Side-chain swaps in a minibinder against an acyl-CoA thioesterase

The binder covered a surface formed by an exposed strand edge, the helices beside it and a nearby loop on an acyl-CoA thioesterase from a Planctomycetota bacterium. All structures and changes in binding described here were predicted by computer, and none was measured.

The target sequence was: MPYTCTRRILLNDVDAAGVVFFARLVAIAHEAYELALADAGLSLAKLIHDRGHLLPLVHSESDFKHPLRHGEDVHITVRCARIGSSSYTIAIDLAIPGKGQSVLAASMKQIHACVDRDLGESVPLPPEIRSGLEKLSGGPEVRKSGSLVEPEANP

The starting binder, 63 residues long, was: DLKEELKESLKEKGYEAVYYMMKKHAQAPDFDIEISMKVEVELDDDGDPVRARVTWEFRWKKR

Predicted complex (target, then binder):
């Protein structure tokens, strides 16, 4: 189930023009991601202090479609879009509520790897991390056996 | 050229801020991080920017 929260755009988030820097937007998204992990039972703080579980960000794509301005409330949705053997993809959407329709302001995909601290190399996701990520999953396709790649009318 | 100006602004501000954040969050003195960044800007028929996509690659290397 995706994690959702609302975040007010504050003075420290904006430049002189009253618009959020895209780099600040990355920080806002990371806060939401950490809260989503906590909601799924994964404390990032505890994972970091457990020296066997590093979850570094290895790839990020961000699409900026509409400016975010001082004083606006942003609805943030965080979901796990894919769980691999040693990596996972987090999808984060930032939307501005509007009359009758929300405006998608930004869309982000972030790939994290599970890394062994001592080796500095990717390792399989530990069961507890995989279980937590499954709680944040919104896609139904993981339960199906390997059929063809063609799209199917699943639901 | 507004497209190039936007790309350079996004690269400069984005790289610096993301690098700083990643270094702080990593809290991993055993690791170096290398960040590469690509900016793509979509323009309309009049040459005005309508969307931007920023892609980061993070390469973590144990010292």

The binder's second strand paired with target residues Val58 to Phe64, its helix lay across Phe22, Ala23 and Val26, and its first strand reached Leu54 and the loop around Arg117. Each trial made swaps in the best binder so far, the incumbent, and was compared with it.

The first trial changed lysine 13 to isoleucine and histidine 25 to tyrosine, both in the helix, and computed binding held level. Ile13 settled against target Phe22 and Ala23, while Tyr25 left target His30 for Pro56. Contacts lost by binder Val18, Met22 and Met37 may have offset the gains.

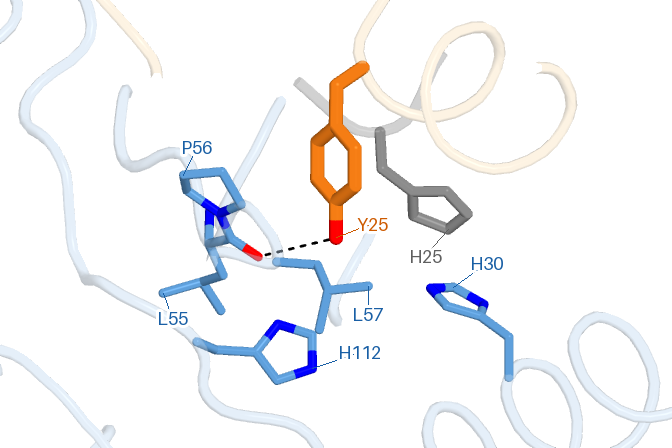
Histidine 25 to tyrosine near target His30 and Pro56, with the old binder laid onto the new pose, the old side chain gray, the new one orange and target residues blue. These views use one predicted model apiece and draw its polar contacts as dashes; some don't hold up in repeat predictions, and the text doesn't count them.

Swapping valine 54 to phenylalanine, tryptophan 56 to leucine and glutamate 57 to tyrosine along the pairing strand made no appreciable difference to the calculation. Phe54 kept valine's partners, Leu56 no longer reached target Phe22 or Val26, and Tyr57 touched target His59 without glutamate's hydrogen bond. The backbone pairing survived, which probably explained the tolerance.

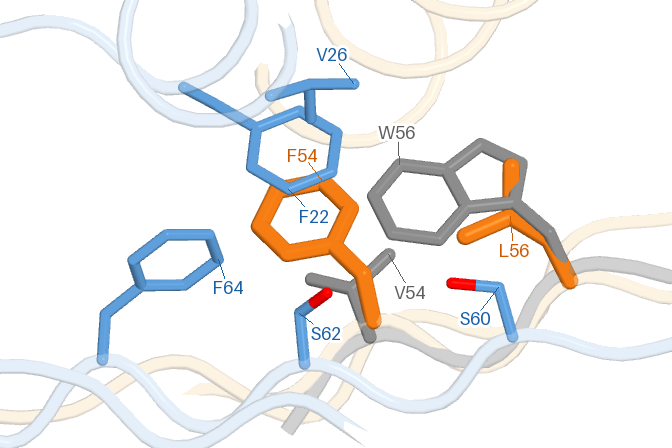
Tryptophan 56 to leucine and valine 54 to phenylalanine, with target Phe22, Ser60 and Phe64.

With methionine 22 to aspartate and alanine 52 to leucine, computed binding again stayed put. Leu52 added a nonpolar contact with target Phe64, but the short, charged Asp22 let go of target Leu57, and other helix contacts disappeared.

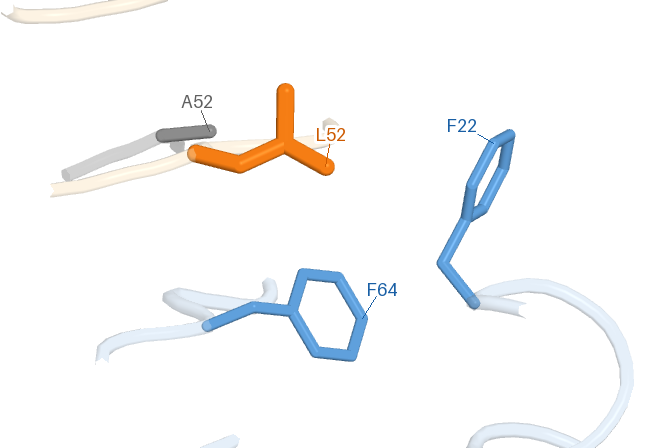
Alanine 52 to leucine beside target Phe22 and Phe64.

The calculation was indifferent to methionine 22 to glutamine with valine 50 to phenylalanine. Glutamine, similar to methionine in length, stayed against target Leu57 and hydrogen-bonded to its backbone. Position 50 remained at the fringe, near target Lys65.

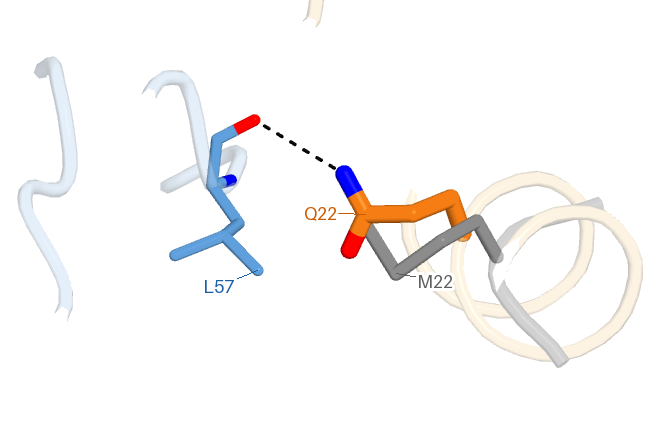
Methionine 22 to glutamine beside target Leu57.

Aspartate 30 to proline, phenylalanine 58 to tryptophan and lysine 62 to glutamate sent computed binding down, and the variant could not be placed reliably. Asp30 had made no lasting contact, but Phe58 had rested on target Leu57 and Val58, and Lys62 had lain against target Asp118. Crowding at 58 or charge repulsion at 62 could have been responsible.

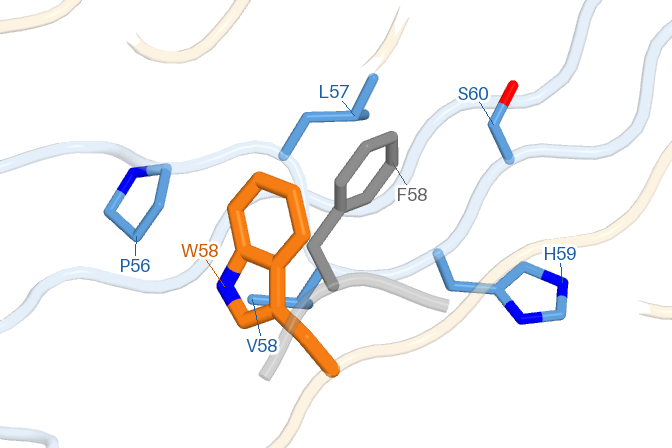
Phenylalanine 58 to tryptophan along target Pro56 to Ser60.

Arginine 53 to glutamine with glutamate 57 to proline was strongly disfavored by the calculation, and the binder's position became uncertain. Glutamine could not keep arginine's salt bridge to target Asp63, nor proline the side-chain hydrogen bond to target His59. Proline also lacks a backbone amide hydrogen and may have distorted the pairing strand.

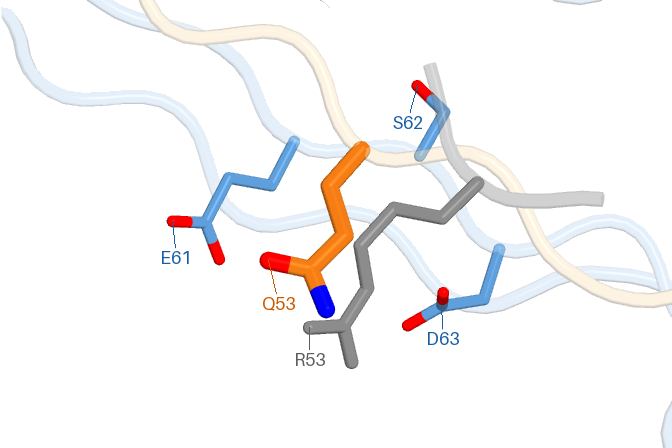
Arginine 53 to glutamine near target Glu61 and Asp63, with the variant laid onto the earlier design's pose.

When glutamate 57 to alanine accompanied lysine 62 to glutamate, computed binding fell, again without a dependable structure. Alanine removed the group that had bonded to target His59. The recurrence of Glu62 cast suspicion on an acid beside target Asp118, although that swap was never tested alone.

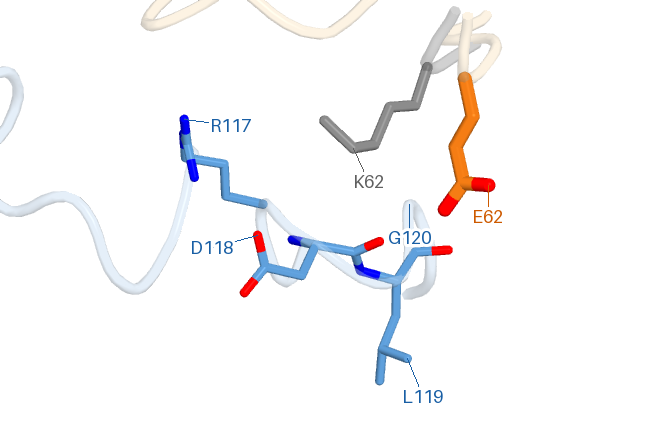
Lysine 62 to glutamate beside the target loop from Arg117 to Gly120.

The calculation disfavored phenylalanine 31 to leucine with phenylalanine 58 to arginine, and gave no trustworthy arrangement. The ring at 31 had touched target Leu54, Arg117 and Gly120, and that at 58 target Leu57 and Val58. A charge in the latter, nonpolar setting was a plausible cost.

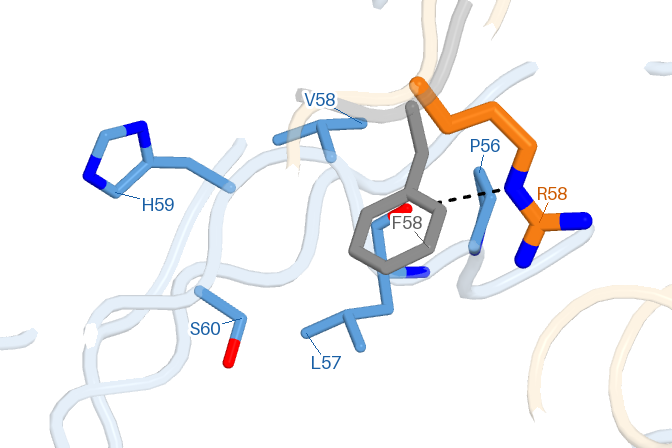
Phenylalanine 58 to arginine near target Leu57 and Val58.

Alanine 17 to phenylalanine and alanine 28 to proline, both in the helix, left computed binding about where it was. Phe17 extended from target Ala23 to Val26 and Pro28 met target Leu54, while binder Met22 lost target Leu57. The starting design remained the incumbent.

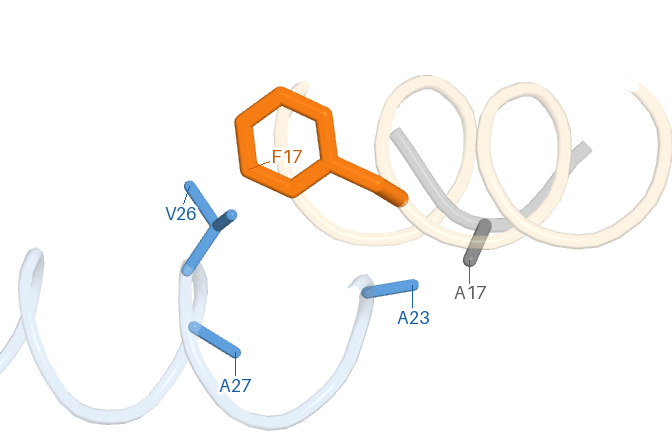
Alanine 17 to phenylalanine with target Ala23, Val26 and Ala27.

Computed binding went up with proline 29 to alanine and alanine 52 to methionine, and this variant became the incumbent. Alanine 52 had offered only a backbone hydrogen bond to target Phe64; methionine kept it and laid its flexible, nonpolar chain against both Phe22 and Phe64. Ala29 only grazed target Leu54 and Arg117, though removing proline may have eased the helix end.

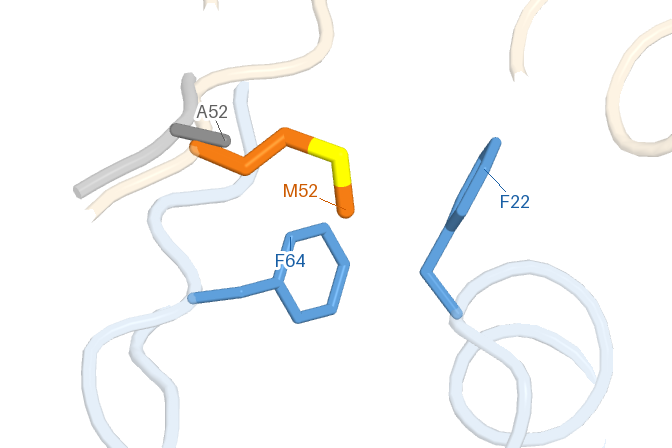
Alanine 52 to methionine with target Phe22 and Phe64.

Alanine 28 to leucine, phenylalanine 31 to tyrosine and threonine 55 to valine were favored by the calculation and carried forward. Tyr31 retained target Leu54 and Gly120 and gained a hydrogen bond to the Arg117 backbone, presumably through its hydroxyl, as binder Lys62 lost its own. Val55, well suited to a strand, made firmer contact with target Glu61, and Leu28 brushed target Ile48 and His49. Any of these could have contributed.

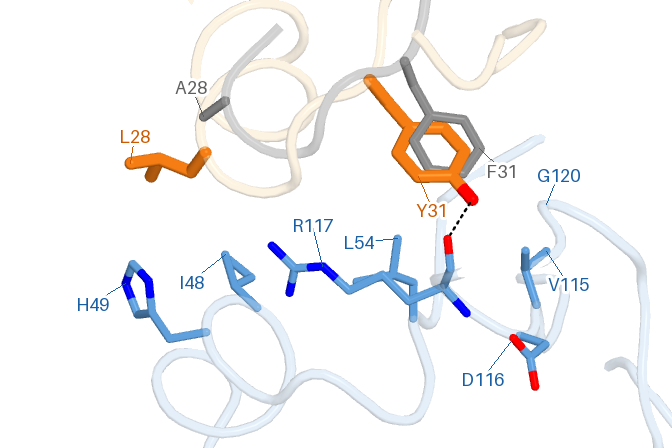
Phenylalanine 31 to tyrosine and alanine 28 to leucine, with target Ile48, His49, Leu54 and Arg117.

Valine 18 to isoleucine with tryptophan 56 to leucine raised computed binding, giving a new incumbent. Ile18 touched target Ala23 where valine had touched Val26. Leu56 kept the backbone bond and contact with target Ser60, all that tryptophan had been supplying by then. These contacts did not explain the gain.

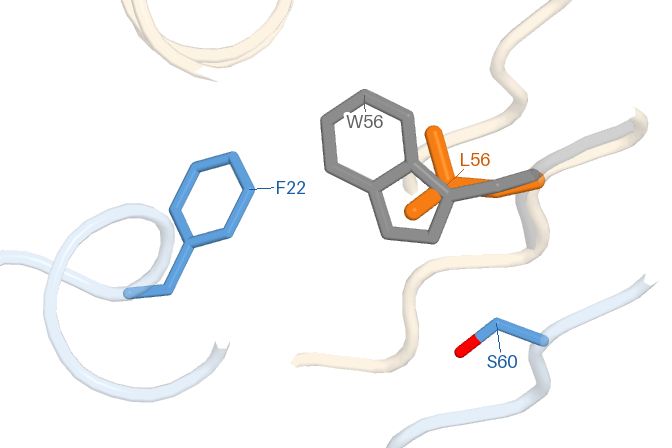
Tryptophan 56 to leucine near target Phe22 and Ser60.

Leucine 10 to valine with alanine 29 to lysine lowered computed binding. Val10 engaged target Phe22, which leucine had only skimmed, but Lys29 gave up alanine's contact with target Leu54, and binder Leu28 lost a backbone hydrogen bond to target Arg117. A long, charged side chain may have fitted this corner poorly.

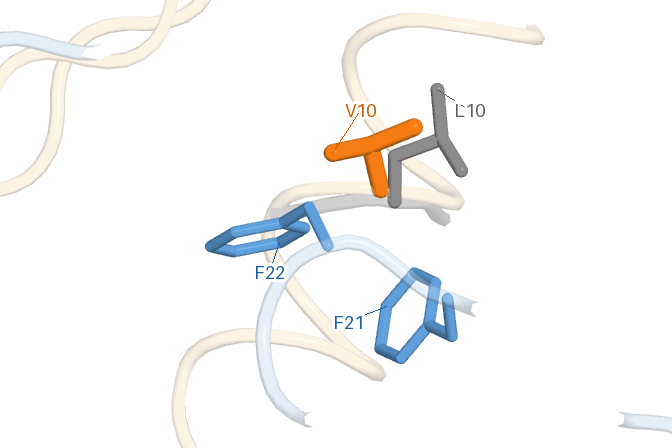
Leucine 10 to valine beside target Phe21 and Phe22.

Neither gain nor loss was computed for methionine 52 to leucine with leucine 56 to phenylalanine. Leu52 touched the same target rings as methionine, Phe22 and Phe64, suggesting that either side chain could serve. Phe56 reached target Phe22 and kept the backbone bond to Ser60.

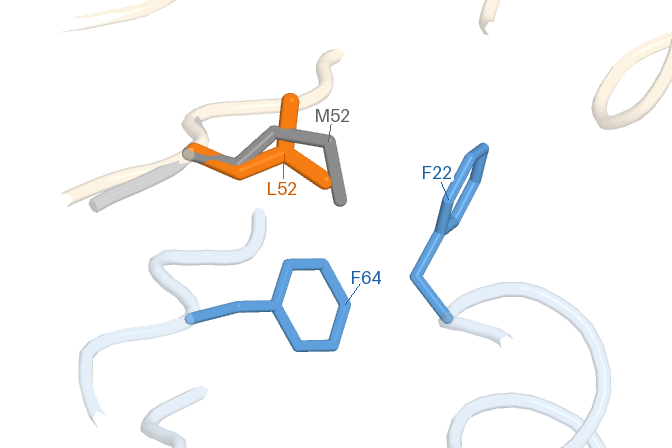
Methionine 52 to leucine with target Phe22 and Phe64.

After alanine 17 to aspartate, arginine 51 to asparagine and tryptophan 60 to isoleucine, computed binding dropped sharply. Asp17 met target Ala23 and Asn51 hydrogen-bonded to target Asp63. Ile60 still touched target Pro56 but lacked the ring nitrogen to bond with the Leu57 backbone, and binder Lys62 left target Asp118. Losing tryptophan was a likely cause, though not an isolated one.

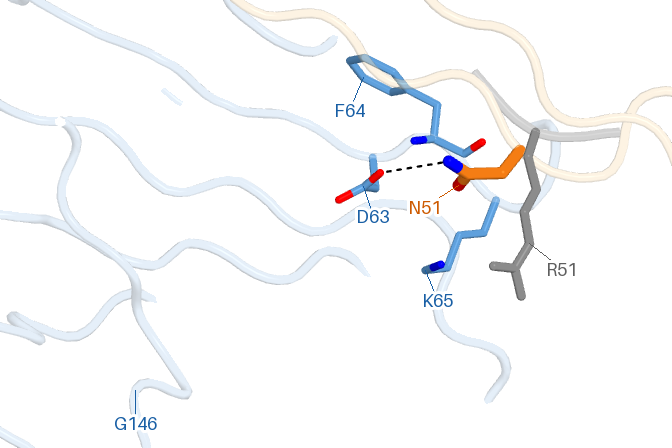
Arginine 51 to asparagine near target Asp63, Phe64 and Lys65.

Arginine 53 to histidine with leucine 56 to phenylalanine brought no clear change in computed binding. His53 replaced salt bridges to target Glu61 and Asp63 with hydrogen bonds to both, apparently an even exchange. Phe56 again reached target Phe22.

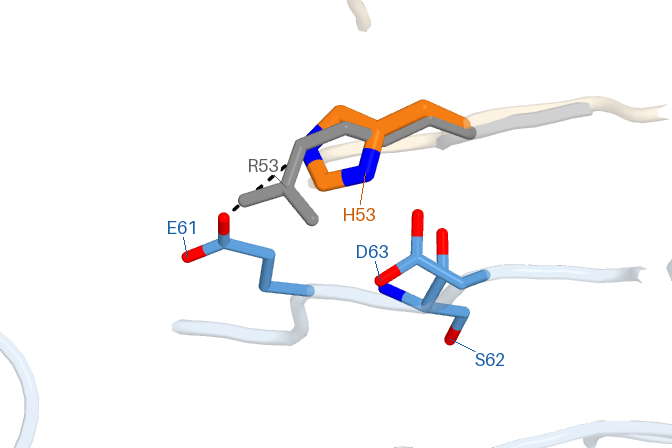
Arginine 53 to histidine with target Glu61, Ser62 and Asp63.

For lysine 13 to arginine and alanine 17 to glutamate, computed binding rose, and the pair was kept. Arg13 lay against target Phe21 as lysine had. Glu17 reached Ala23 and Arg24 of the target, where alanine had scarcely met Ala23. Its length and opposite charge may have suited Arg24, although no salt bridge was seen.

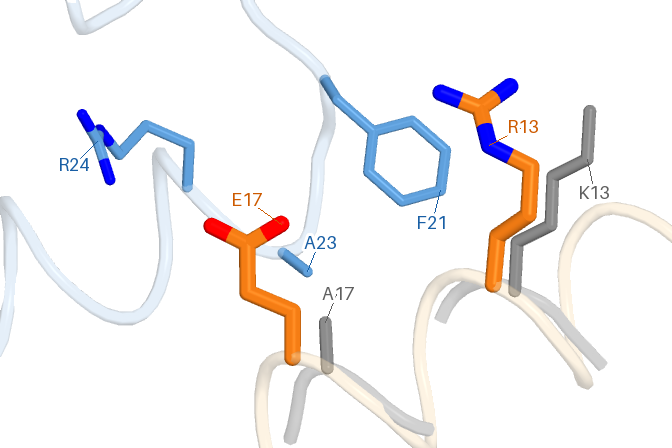
Alanine 17 to glutamate and lysine 13 to arginine, with target Phe21, Ala23 and Arg24.

The calculation heavily disfavored methionine 37 to tyrosine, glutamate 57 to phenylalanine and lysine 62 to phenylalanine. Tyr37 lost a faint contact with target Phe22, Phe57 could not hydrogen-bond to target His59, and Phe62 left target Asp118 for Val115 and Gly120. Since tyrosine at 57 had been tolerated without that bond, the other swaps seemed likelier causes.

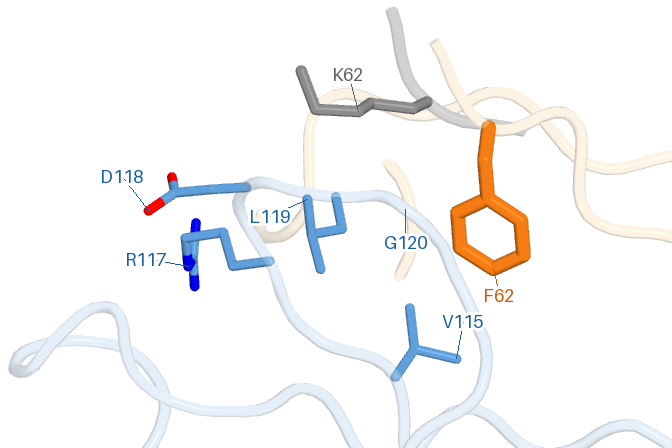
Lysine 62 to phenylalanine near target Val115, Asp118 and Gly120.

Valine 50 to threonine with arginine 53 to histidine left computed binding essentially unchanged. Position 50 stayed peripheral, and histidine again substituted hydrogen bonds for the salt bridges to target Glu61 and Asp63.

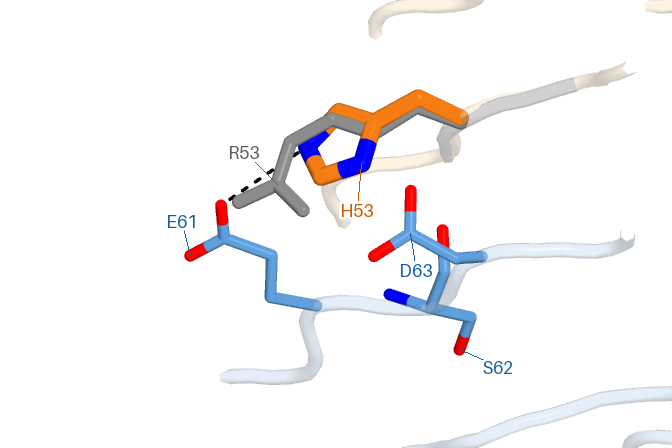
Arginine 53 to histidine facing target Glu61 and Asp63.

The best design overall was the incumbent that acquired Arg13 and Glu17, which also carried Ile18, Leu28, Ala29, Tyr31, Met52, Val55 and Leu56. Its interface was predicted with confidence, and its computed binding was far above that of the start.

Its sequence was: DLKEELKESLKERGYEEIYYMMKKHAQLADYDIEISMKVEVELDDDGDPVRMRVVLEFRWKKR

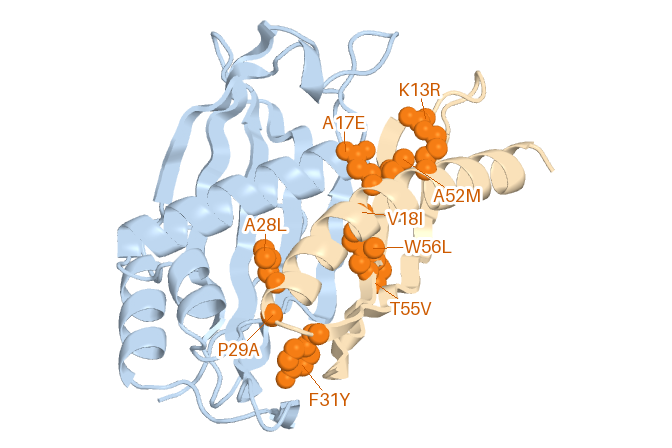
The final complex, with the target pale blue, the binder pale orange and side chains differing from the start as orange spheres.

The predictions favored a binder whose strand paired with target Val58, Ser60, Ser62 and Phe64. Along it they favored methionine or leucine at 52 and a nonpolar residue at 54 against target Phe22 and Phe64, arginine or histidine at 53 facing Glu61 and Asp63, phenylalanine at 58 over Leu57, and tryptophan at 60 beside Pro56. Elsewhere, the favored designs had Tyr31 bonded to the target's Arg117 backbone, a small Ala29 against Leu54, Glu17 near Arg24, and Lys62 beside Asp118. Positions 22, 50 and 56 tolerated variety. Because swaps came in groups, the cautions were inferences: the predictions argued against proline in the pairing strand, lysine at 29, and replacing Phe58, Trp60 or Lys62, particularly with an acid next to target Asp118.